# Reviewing a nanobody interface with an XRE family regulator

A site that mixes charged side chains, small hydrophobic patches and exposed backbone poses a chemical problem: a binder must cover the nonpolar surface while compensating the polar groups for the water they lose. Here the site spanned helices and loops of an XRE family transcriptional regulator, and the binder was a nanobody. All structures and binding outcomes described here were computed, and none came from an assay.

Target sequence: MYPKLITAMREHNITEKDIARVLNIPYTTVRDRTKGKYSFTFEQAMLINKKLFPGYSSEELFEPKE

Starting nanobody: QVQLQESGGGLVQAGGSLRLSCTTSGFISDIPVLSWFRQAPGEEREFVGEIFTVVDKTRYADSVKGRFTISRDNAKNTFYLQMNSLKTEDTAVYYCARVQEGGKYGSESAYDPWGQGTQVTVSS

Co-folded model of the target and the binder:
């Protein structure tokens, strides 16, 4: 689970569907990552950061919950 | 180095419409998030709206929602702010700004560059 990513998504009205469009993967695959079942790959995290949340650092955005 | 330039400001009567342009020296596809701000005399810069170019999604401040629309024309490297149903309280200098890569969202330093601004004056 990525609490800072979830907060950024809420603040900007960016949905898991929007992330799915950016990554070109199914919505359910994104949901499994935002819910914490699996992790995003490094490439996926970098693309989310670059294309949707350039105003955040990757370390901040994808810092996992303890 | 990307540069932004606003144009299209002017004097308009309340209830009227105006379209602002924000022209970029680079390609729009290289600007993932473009934001519009405004600043009235003696006040702080106020967020107006933003566009996420990859997902073509927009978000607006409550004060302008339903009246203002952000769009873009990739061929002209230009973003637009269409302002309808203008009110005297919309009088301000309007700026476009790119969200700065690697910055801290939520502060004015999260944006670089800023345009130079264009004055919008709404008369009663």

Residues are numbered sequentially along each chain, without an antibody numbering scheme. Each trial made one substitution in the baseline, meaning the best design up to that point. In the starting model, all three of the nanobody's binding loops, CDR1, CDR2 and CDR3, touched the target.

## Trial 1: Binder Glu101

The first trial put alanine in place of Glu101, a CDR3 residue that only grazed the target's Lys50 and Pro54. So edited, the binder was predicted to bind about as strongly, and the baseline stood. Alanine kept a faint contact with target Pro54. The glutamate's charge apparently contributed little, despite the lysine nearby.

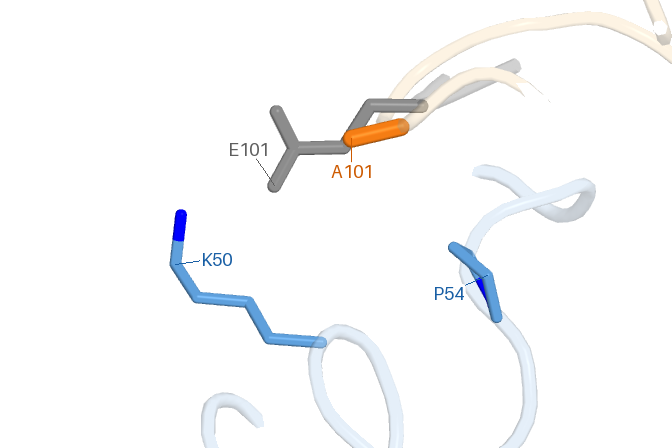
Alanine (orange) in place of binder Glu101 (gray), with target Lys50 and Pro54 in blue. Only one of the repeated predictions is pictured each time, with dashes for its possible hydrogen bonds; the text follows the consensus of the predictions, so the two can differ.

## Trial 2: Binder Tyr105

Threonine went in place of Tyr105, which lay in CDR3 against the target's His12, Gly55 and Tyr56. The modelled interface was plausibly as stable as before, and the substitution was not carried forward. Threonine only brushed target His12 and Gly55, suggesting that the tyrosine's packing had brought little net benefit.

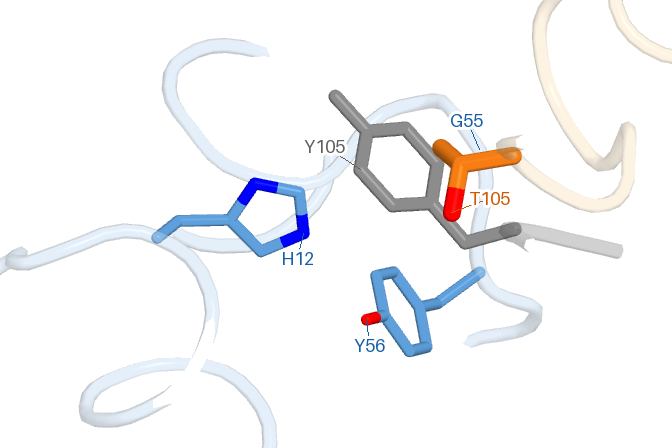
Threonine in place of binder Tyr105, with target His12, Gly55 and Tyr56.

## Trial 3: Binder Gln100

Arginine was tried in place of Gln100, a CDR3 residue in marginal contact with target Pro54 and Gly55. The variant was expected to keep roughly the baseline's affinity, and glutamine stayed. Arginine touched the same residues just as lightly, so its added charge seemed to find no partner.

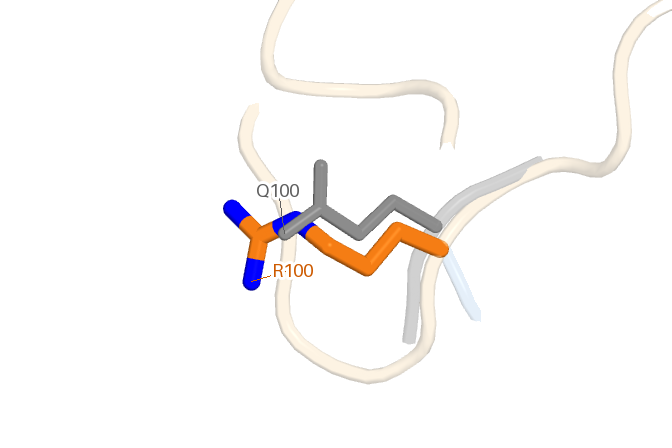
Arginine in place of binder Gln100, with no target residue near enough to be drawn.

## Trial 4: Binder Val55

This trial put leucine in place of Val55 in CDR2. The valine rested against target Asp18 and Leu52, and its backbone hydrogen-bonded to target Arg21. Relative to the baseline, the substitution made a far better predicted binder, which became the new baseline.

Leucine gave up the hydrogen bond but packed against the target's Asp18, Arg21, Val22 and Leu52. One carbon longer than valine, it probably reached further into the nonpolar surface formed by target Val22, Leu52 and the aliphatic parts of their charged neighbours.

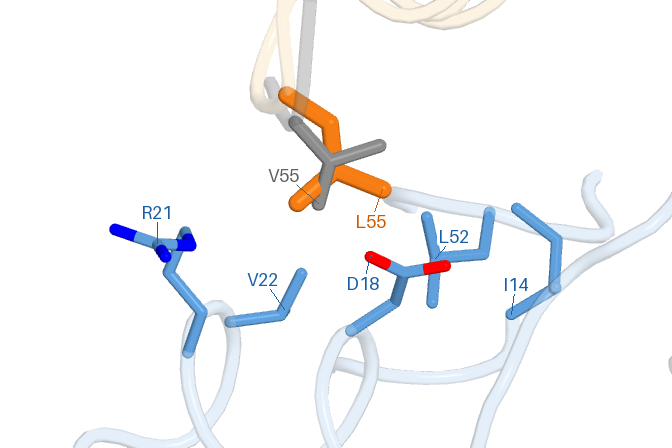
Leucine in place of binder Val55, with target Ile14, Asp18, Arg21, Val22 and Leu52.

## Trial 5: Binder Lys57

Threonine went in place of Lys57, a CDR2 residue that formed a salt bridge with target Asp18 and a hydrogen bond to the backbone of target Asn13. With this substitution the binder was predicted to bind far less strongly, and lysine stayed. Threonine made no steady contact with the target. Short and neutral, it presumably could neither span the gap nor complement the aspartate.

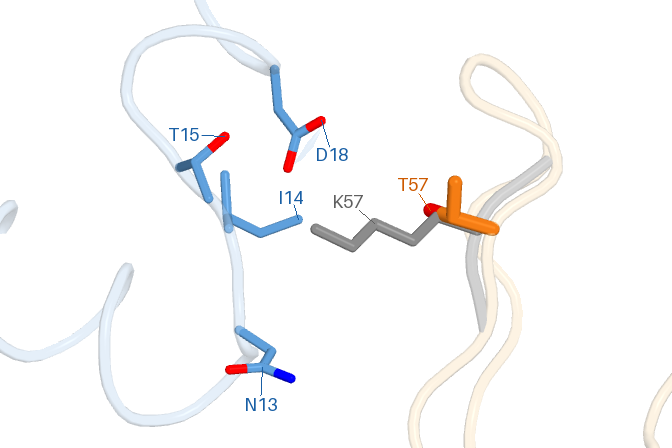
Threonine in place of binder Lys57, with target Asn13, Ile14, Thr15 and Asp18.

## Trial 6: Binder Glu50

Serine was tried in place of Glu50, which hydrogen-bonded from CDR2 to target His12. The modelled interface was plausibly much less stable, leaving the baseline unchanged. Serine found no lasting partner on the target. Its hydroxyl could in principle bond to histidine, but probably sat too close to the binder's backbone to reach.

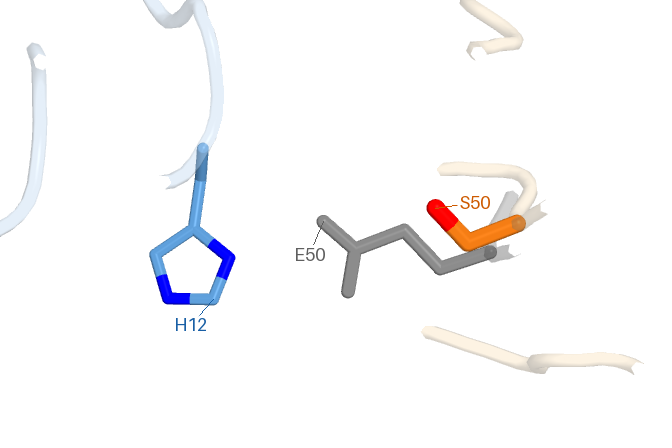
Serine in place of binder Glu50, with target His12.

## Trial 7: Binder Tyr105

Histidine went in place of Tyr105, which still lay against target His12, Gly55 and Tyr56. The variant was predicted to gain a great deal of affinity and became the baseline, carrying Leu55 with it.

Histidine no longer packed against target His12, but it lay against target Gly55 and Tyr56, hydrogen-bonded to that tyrosine, and paired its backbone with the glycine's. The binder's Gly103 and Lys104 also gained backbone hydrogen bonds to target Gly55. The compact, polar ring probably let CDR3 settle along the target loop. Smaller size alone seemed insufficient, since threonine had brought no gain on the earlier baseline.

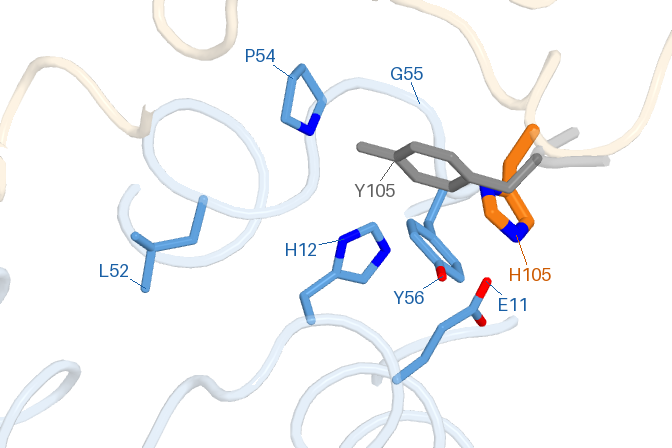
Histidine in place of binder Tyr105, with target residues including His12, Pro54, Gly55 and Tyr56.

## Trial 8: Binder Glu50

This trial put tyrosine in place of Glu50, the hydrogen-bonding partner of target His12. Relative to the baseline, it made a far poorer predicted binder and was set aside.

Tyrosine both hydrogen-bonded to target His12 and packed against it. Elsewhere, however, binder Lys57 stopped packing against target Asp18, and binder Gly102 and Lys104 lost their backbone bonds to target Pro54 and Gly55, respectively. The bulky ring may have kept its own contact by shifting the surrounding interface.

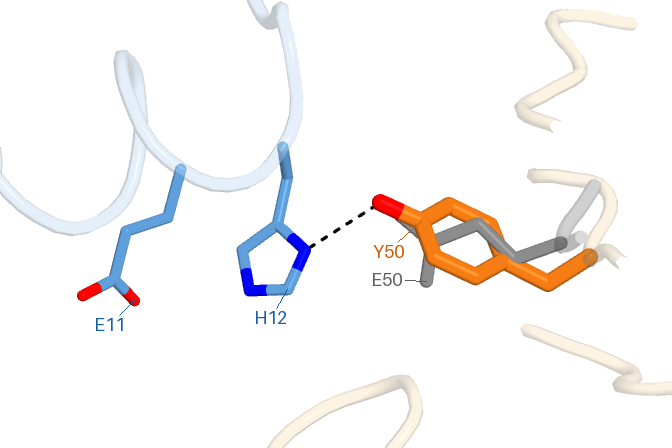
Tyrosine in place of binder Glu50, with target Glu11 and His12.

## Trial 9: Binder Leu55

Alanine went in place of Leu55, which nestled among target Asp18, Arg21, Val22 and Leu52. The edited binder was predicted to bind less strongly, so leucine stayed. Alanine made only a backbone hydrogen bond to target Arg21, while binder Val54 picked up contact with target Val22. Neither apparently made up for the surface that leucine had buried.

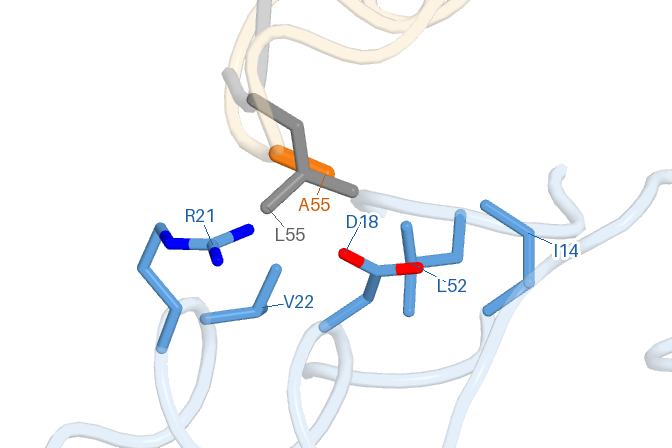
Alanine in place of binder Leu55, with target Ile14, Asp18, Arg21, Val22 and Leu52.

## Trial 10: Binder Gly103

Leucine was tried in place of Gly103, whose backbone bonded from CDR3 to that of target Gly55. The computed interface was plausibly far less stable, and glycine was retained.

Leucine only skimmed target Gly55 and Tyr56. The backbone bond disappeared, as did that of binder Lys104, and binder His105 stopped packing against target Gly55. The loop probably needed glycine's small size or unusual backbone freedom to lie so close.

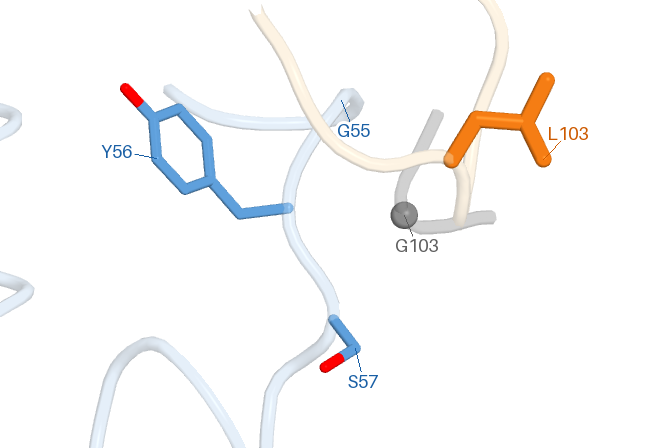
Leucine in place of binder Gly103, with target Gly55, Tyr56 and Ser57.

## Trial 11: Binder Leu55

Lysine went in place of Leu55, the CDR2 side chain lying against target Asp18, Arg21, Val22 and Leu52. The variant was expected to lose much of its affinity and was dropped. It could not be placed on the target with confidence, so no contacts explained the loss. One possibility was the cost of burying a charge against nonpolar surface, close to target Arg21.

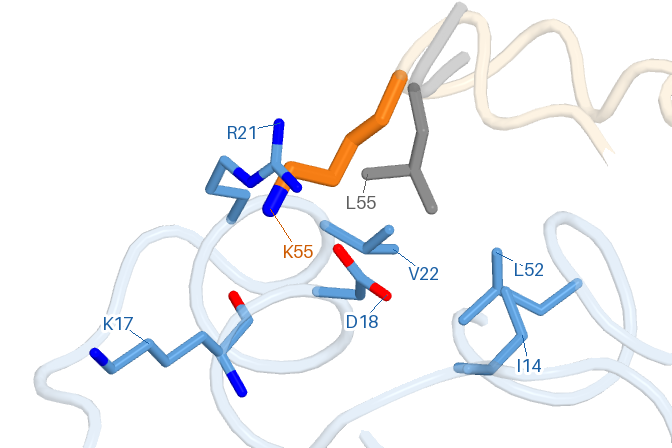
Lysine in place of binder Leu55, overlaid on the baseline's pose, with target residues including Asp18, Arg21, Val22 and Leu52.

## Trial 12: Binder Leu55

Aspartate in place of Leu55 brought the opposite charge to the same patch of target Asp18, Arg21, Val22 and Leu52. Against the baseline, this made a far poorer predicted binder, and leucine remained. Again no reliable bound pose emerged. Repulsion from target Asp18 was possible, but large losses with either charge pointed more simply to a preference for a hydrophobic side chain.

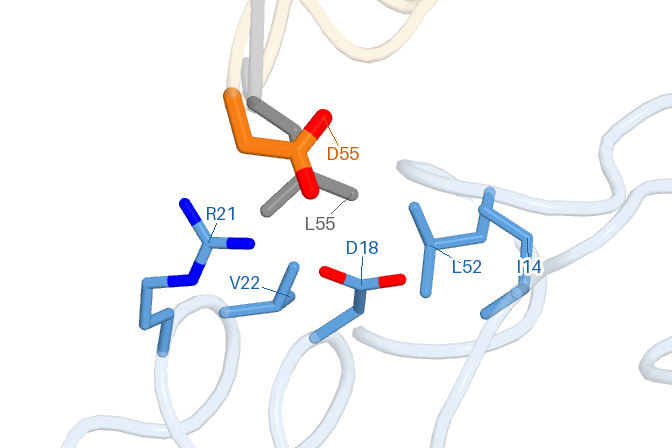
Aspartate in place of binder Leu55, overlaid on the baseline's pose, with target residues including Asp18, Arg21, Val22 and Leu52.

## Trial 13: Binder Lys57

Tyrosine went in place of Lys57, which packed and formed a salt bridge with target Asp18 while bonding to the backbone of target Asn13. So changed, the binder was predicted to bind much less strongly, and the baseline held.

Tyrosine kept the hydrogen bond and lay against target Asn13 and Ile14, but no longer engaged target Asp18. Together with the threonine result, this suggested that the charge pairing was what mattered most here.

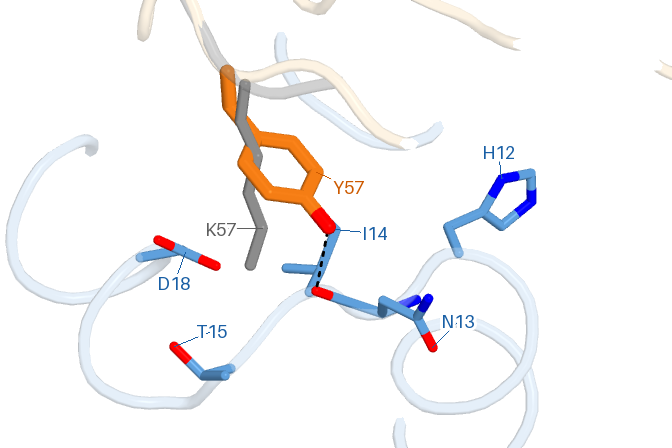
Tyrosine in place of binder Lys57, with target His12, Asn13, Ile14, Thr15 and Asp18.

## Trial 14: Binder Gly103

Arginine was tried in place of Gly103, a backbone partner of target Gly55. The modelled interface was plausibly much less stable, so glycine stayed. Arginine merely grazed target Gly55 and Tyr56, and the same CDR3 contacts vanished as with leucine. That such different side chains did the same damage implicated loop geometry more than charge.

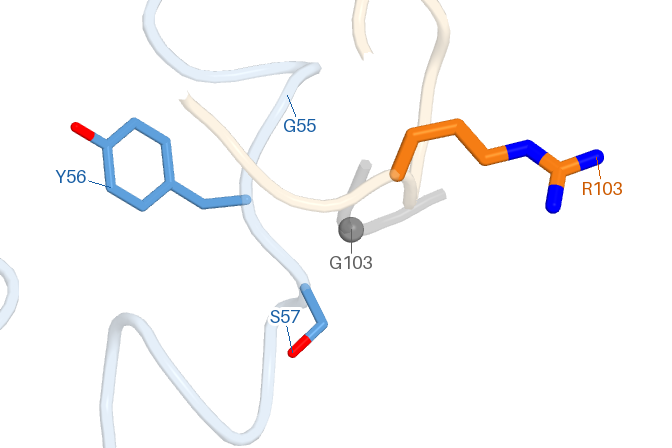
Arginine in place of binder Gly103, with target Gly55, Tyr56 and Ser57.

## Trial 15: Binder Gln100

Arginine in place of Gln100 was tried again, now alongside binder Leu55 and His105. The glutamine still only brushed target Pro54 and Gly55. This time the variant was predicted to lose affinity, and it was not kept.

Arginine's own contacts were equally faint, but binder Gly103 lost its backbone bond to target Gly55, and binder His105 its packing there. A substitution tolerated earlier apparently became costly once CDR3 had a closer fit to disturb.

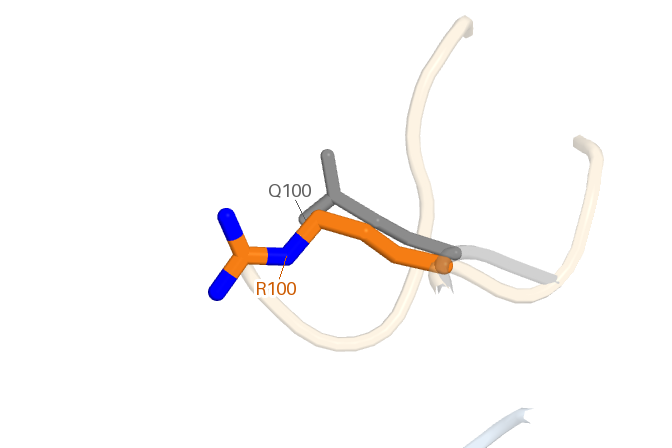
Arginine in place of binder Gln100, with no target residue close enough to show.

## Trial 16: Binder Lys104

Glycine went in place of Lys104, a CDR3 residue that bonded backbone to backbone with target Gly55. Relative to the baseline, it made a poorer predicted binder, and lysine stayed.

Glycine kept that bond, and binder His105 gained one to target Glu60. However, binder Gly103 and His105 lost their backbone bonds to target Gly55, and the histidine stopped packing against it. A third consecutive glycine may have left the loop too flexible.

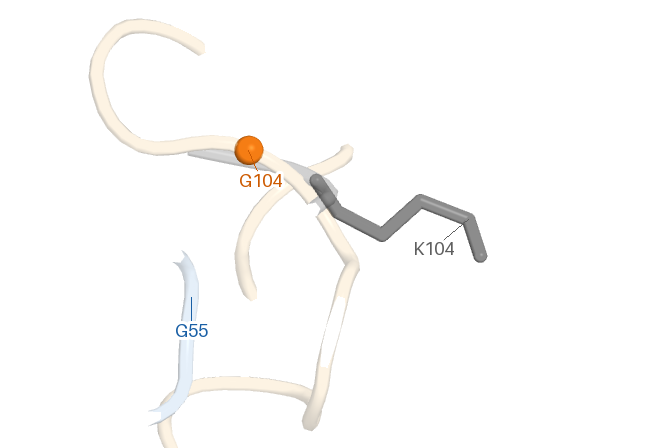
Glycine in place of binder Lys104, with target Gly55.

## Trial 17: Binder Pro32

This trial put alanine in place of Pro32, which rested in CDR1 against target Lys51 and Pro54. The edited binder was predicted to bind about as strongly, and the baseline was unchanged. Alanine preserved those contacts, while binder Val54 gained packing against target Val22. A small nonpolar side chain seemed sufficient, even without proline's ring.

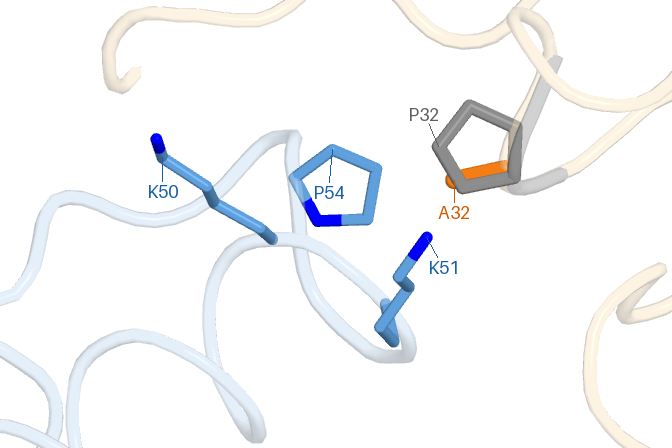
Alanine in place of binder Pro32, with target Lys50, Lys51 and Pro54.

## Trial 18: Binder Phe52

Tyrosine went in place of Phe52, a CDR2 residue lying against target His12, Ile14 and Leu52. The computed interface was plausibly less stable, so phenylalanine was retained. Tyrosine still packed against target Ile14 and Leu52, but exchanged its packing on target His12 for a hydrogen bond. That bond may not have repaid the lost packing and the cost of stripping water from the hydroxyl.

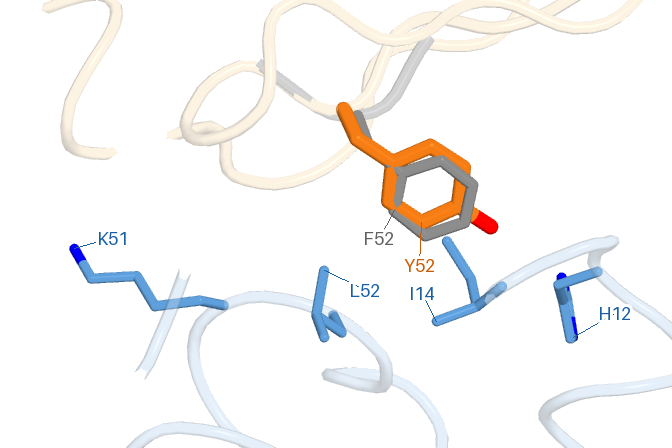
Tyrosine in place of binder Phe52, with target His12, Ile14, Lys51 and Leu52.

## Trial 19: Binder Gln100

Tyrosine was tried in place of Gln100, at the fringe of target Pro54 and Gly55. The variant was expected to lose a great deal of affinity and was not adopted.

Tyrosine scarcely touched those residues. Binder Arg59 gained packing against target Glu11, but the Gly103 backbone bond and His105 packing that joined the binder to target Gly55 were lost, as with arginine on this baseline. Larger side chains here probably disturbed CDR3 indirectly, although the contacts did not explain why tyrosine cost more.

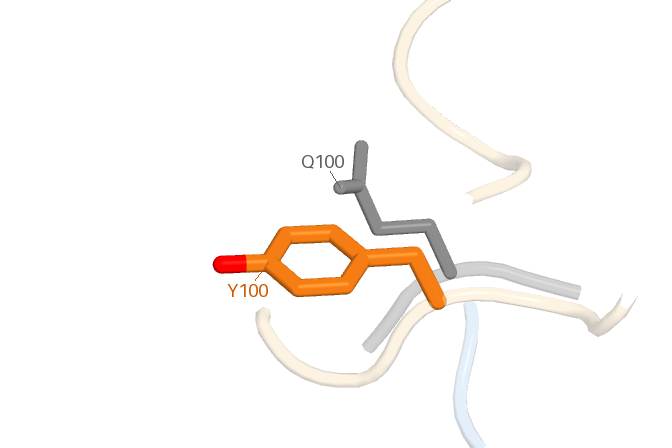
Tyrosine in place of binder Gln100, with no target residue near enough to appear.

## The best design and what the target favored

The best design carried leucine in place of Val55 and histidine in place of Tyr105. It was predicted to bind far better than the starting nanobody, and its interface was modelled with confidence.

Final nanobody: QVQLQESGGGLVQAGGSLRLSCTTSGFISDIPVLSWFRQAPGEEREFVGEIFTVLDKTRYADSVKGRFTISRDNAKNTFYLQMNSLKTEDTAVYYCARVQEGGKHGSESAYDPWGQGTQVTVSS

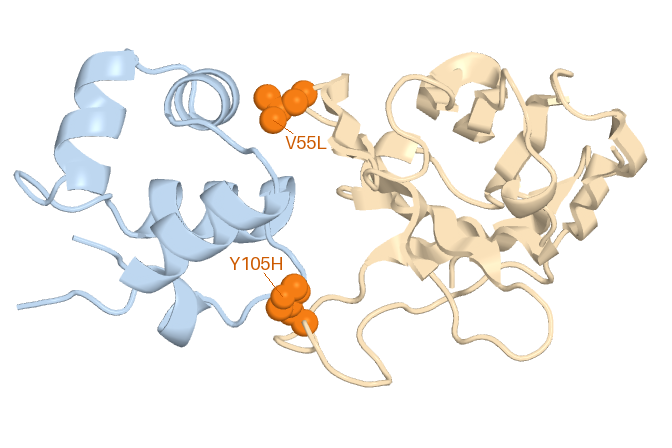
The whole final complex, with the target pale blue, the binder pale orange, and binder Leu55 and His105 as orange spheres.

In CDR2, the predictions favored a hydrophobic side chain at binder position 55 long enough to reach target Val22 as well as Leu52. Leucine surpassed valine and alanine, and either charge was very costly. They also favored lysine at 57 for its pairing with target Asp18, a ring without a hydroxyl at 52, and glutamate at 50, which reached target His12 without tyrosine's bulk.

In CDR3, the predictions favored backbone hydrogen bonding from binder residues 102 to 105 onto target Pro54 and Gly55. That arrangement was best served by histidine at 105, glycine at 103, lysine over glycine at 104, and glutamine over larger residues at 100. Alanine was tolerated at binder position 32, and at 101 in the starting design. Binder Val33, Arg59, Val99 and Gly102 also contacted the target but were never varied.

Overall, the predictions favored covering the target's nonpolar patch, pairing its Asp18 with a positive charge, and fitting CDR3 closely to its loop backbone. They argued against shortening the binder's polar side chains at 50 and 57, and against adding bulk at 100 or 103 or flexibility at 104, even where the side chain itself hardly met the target.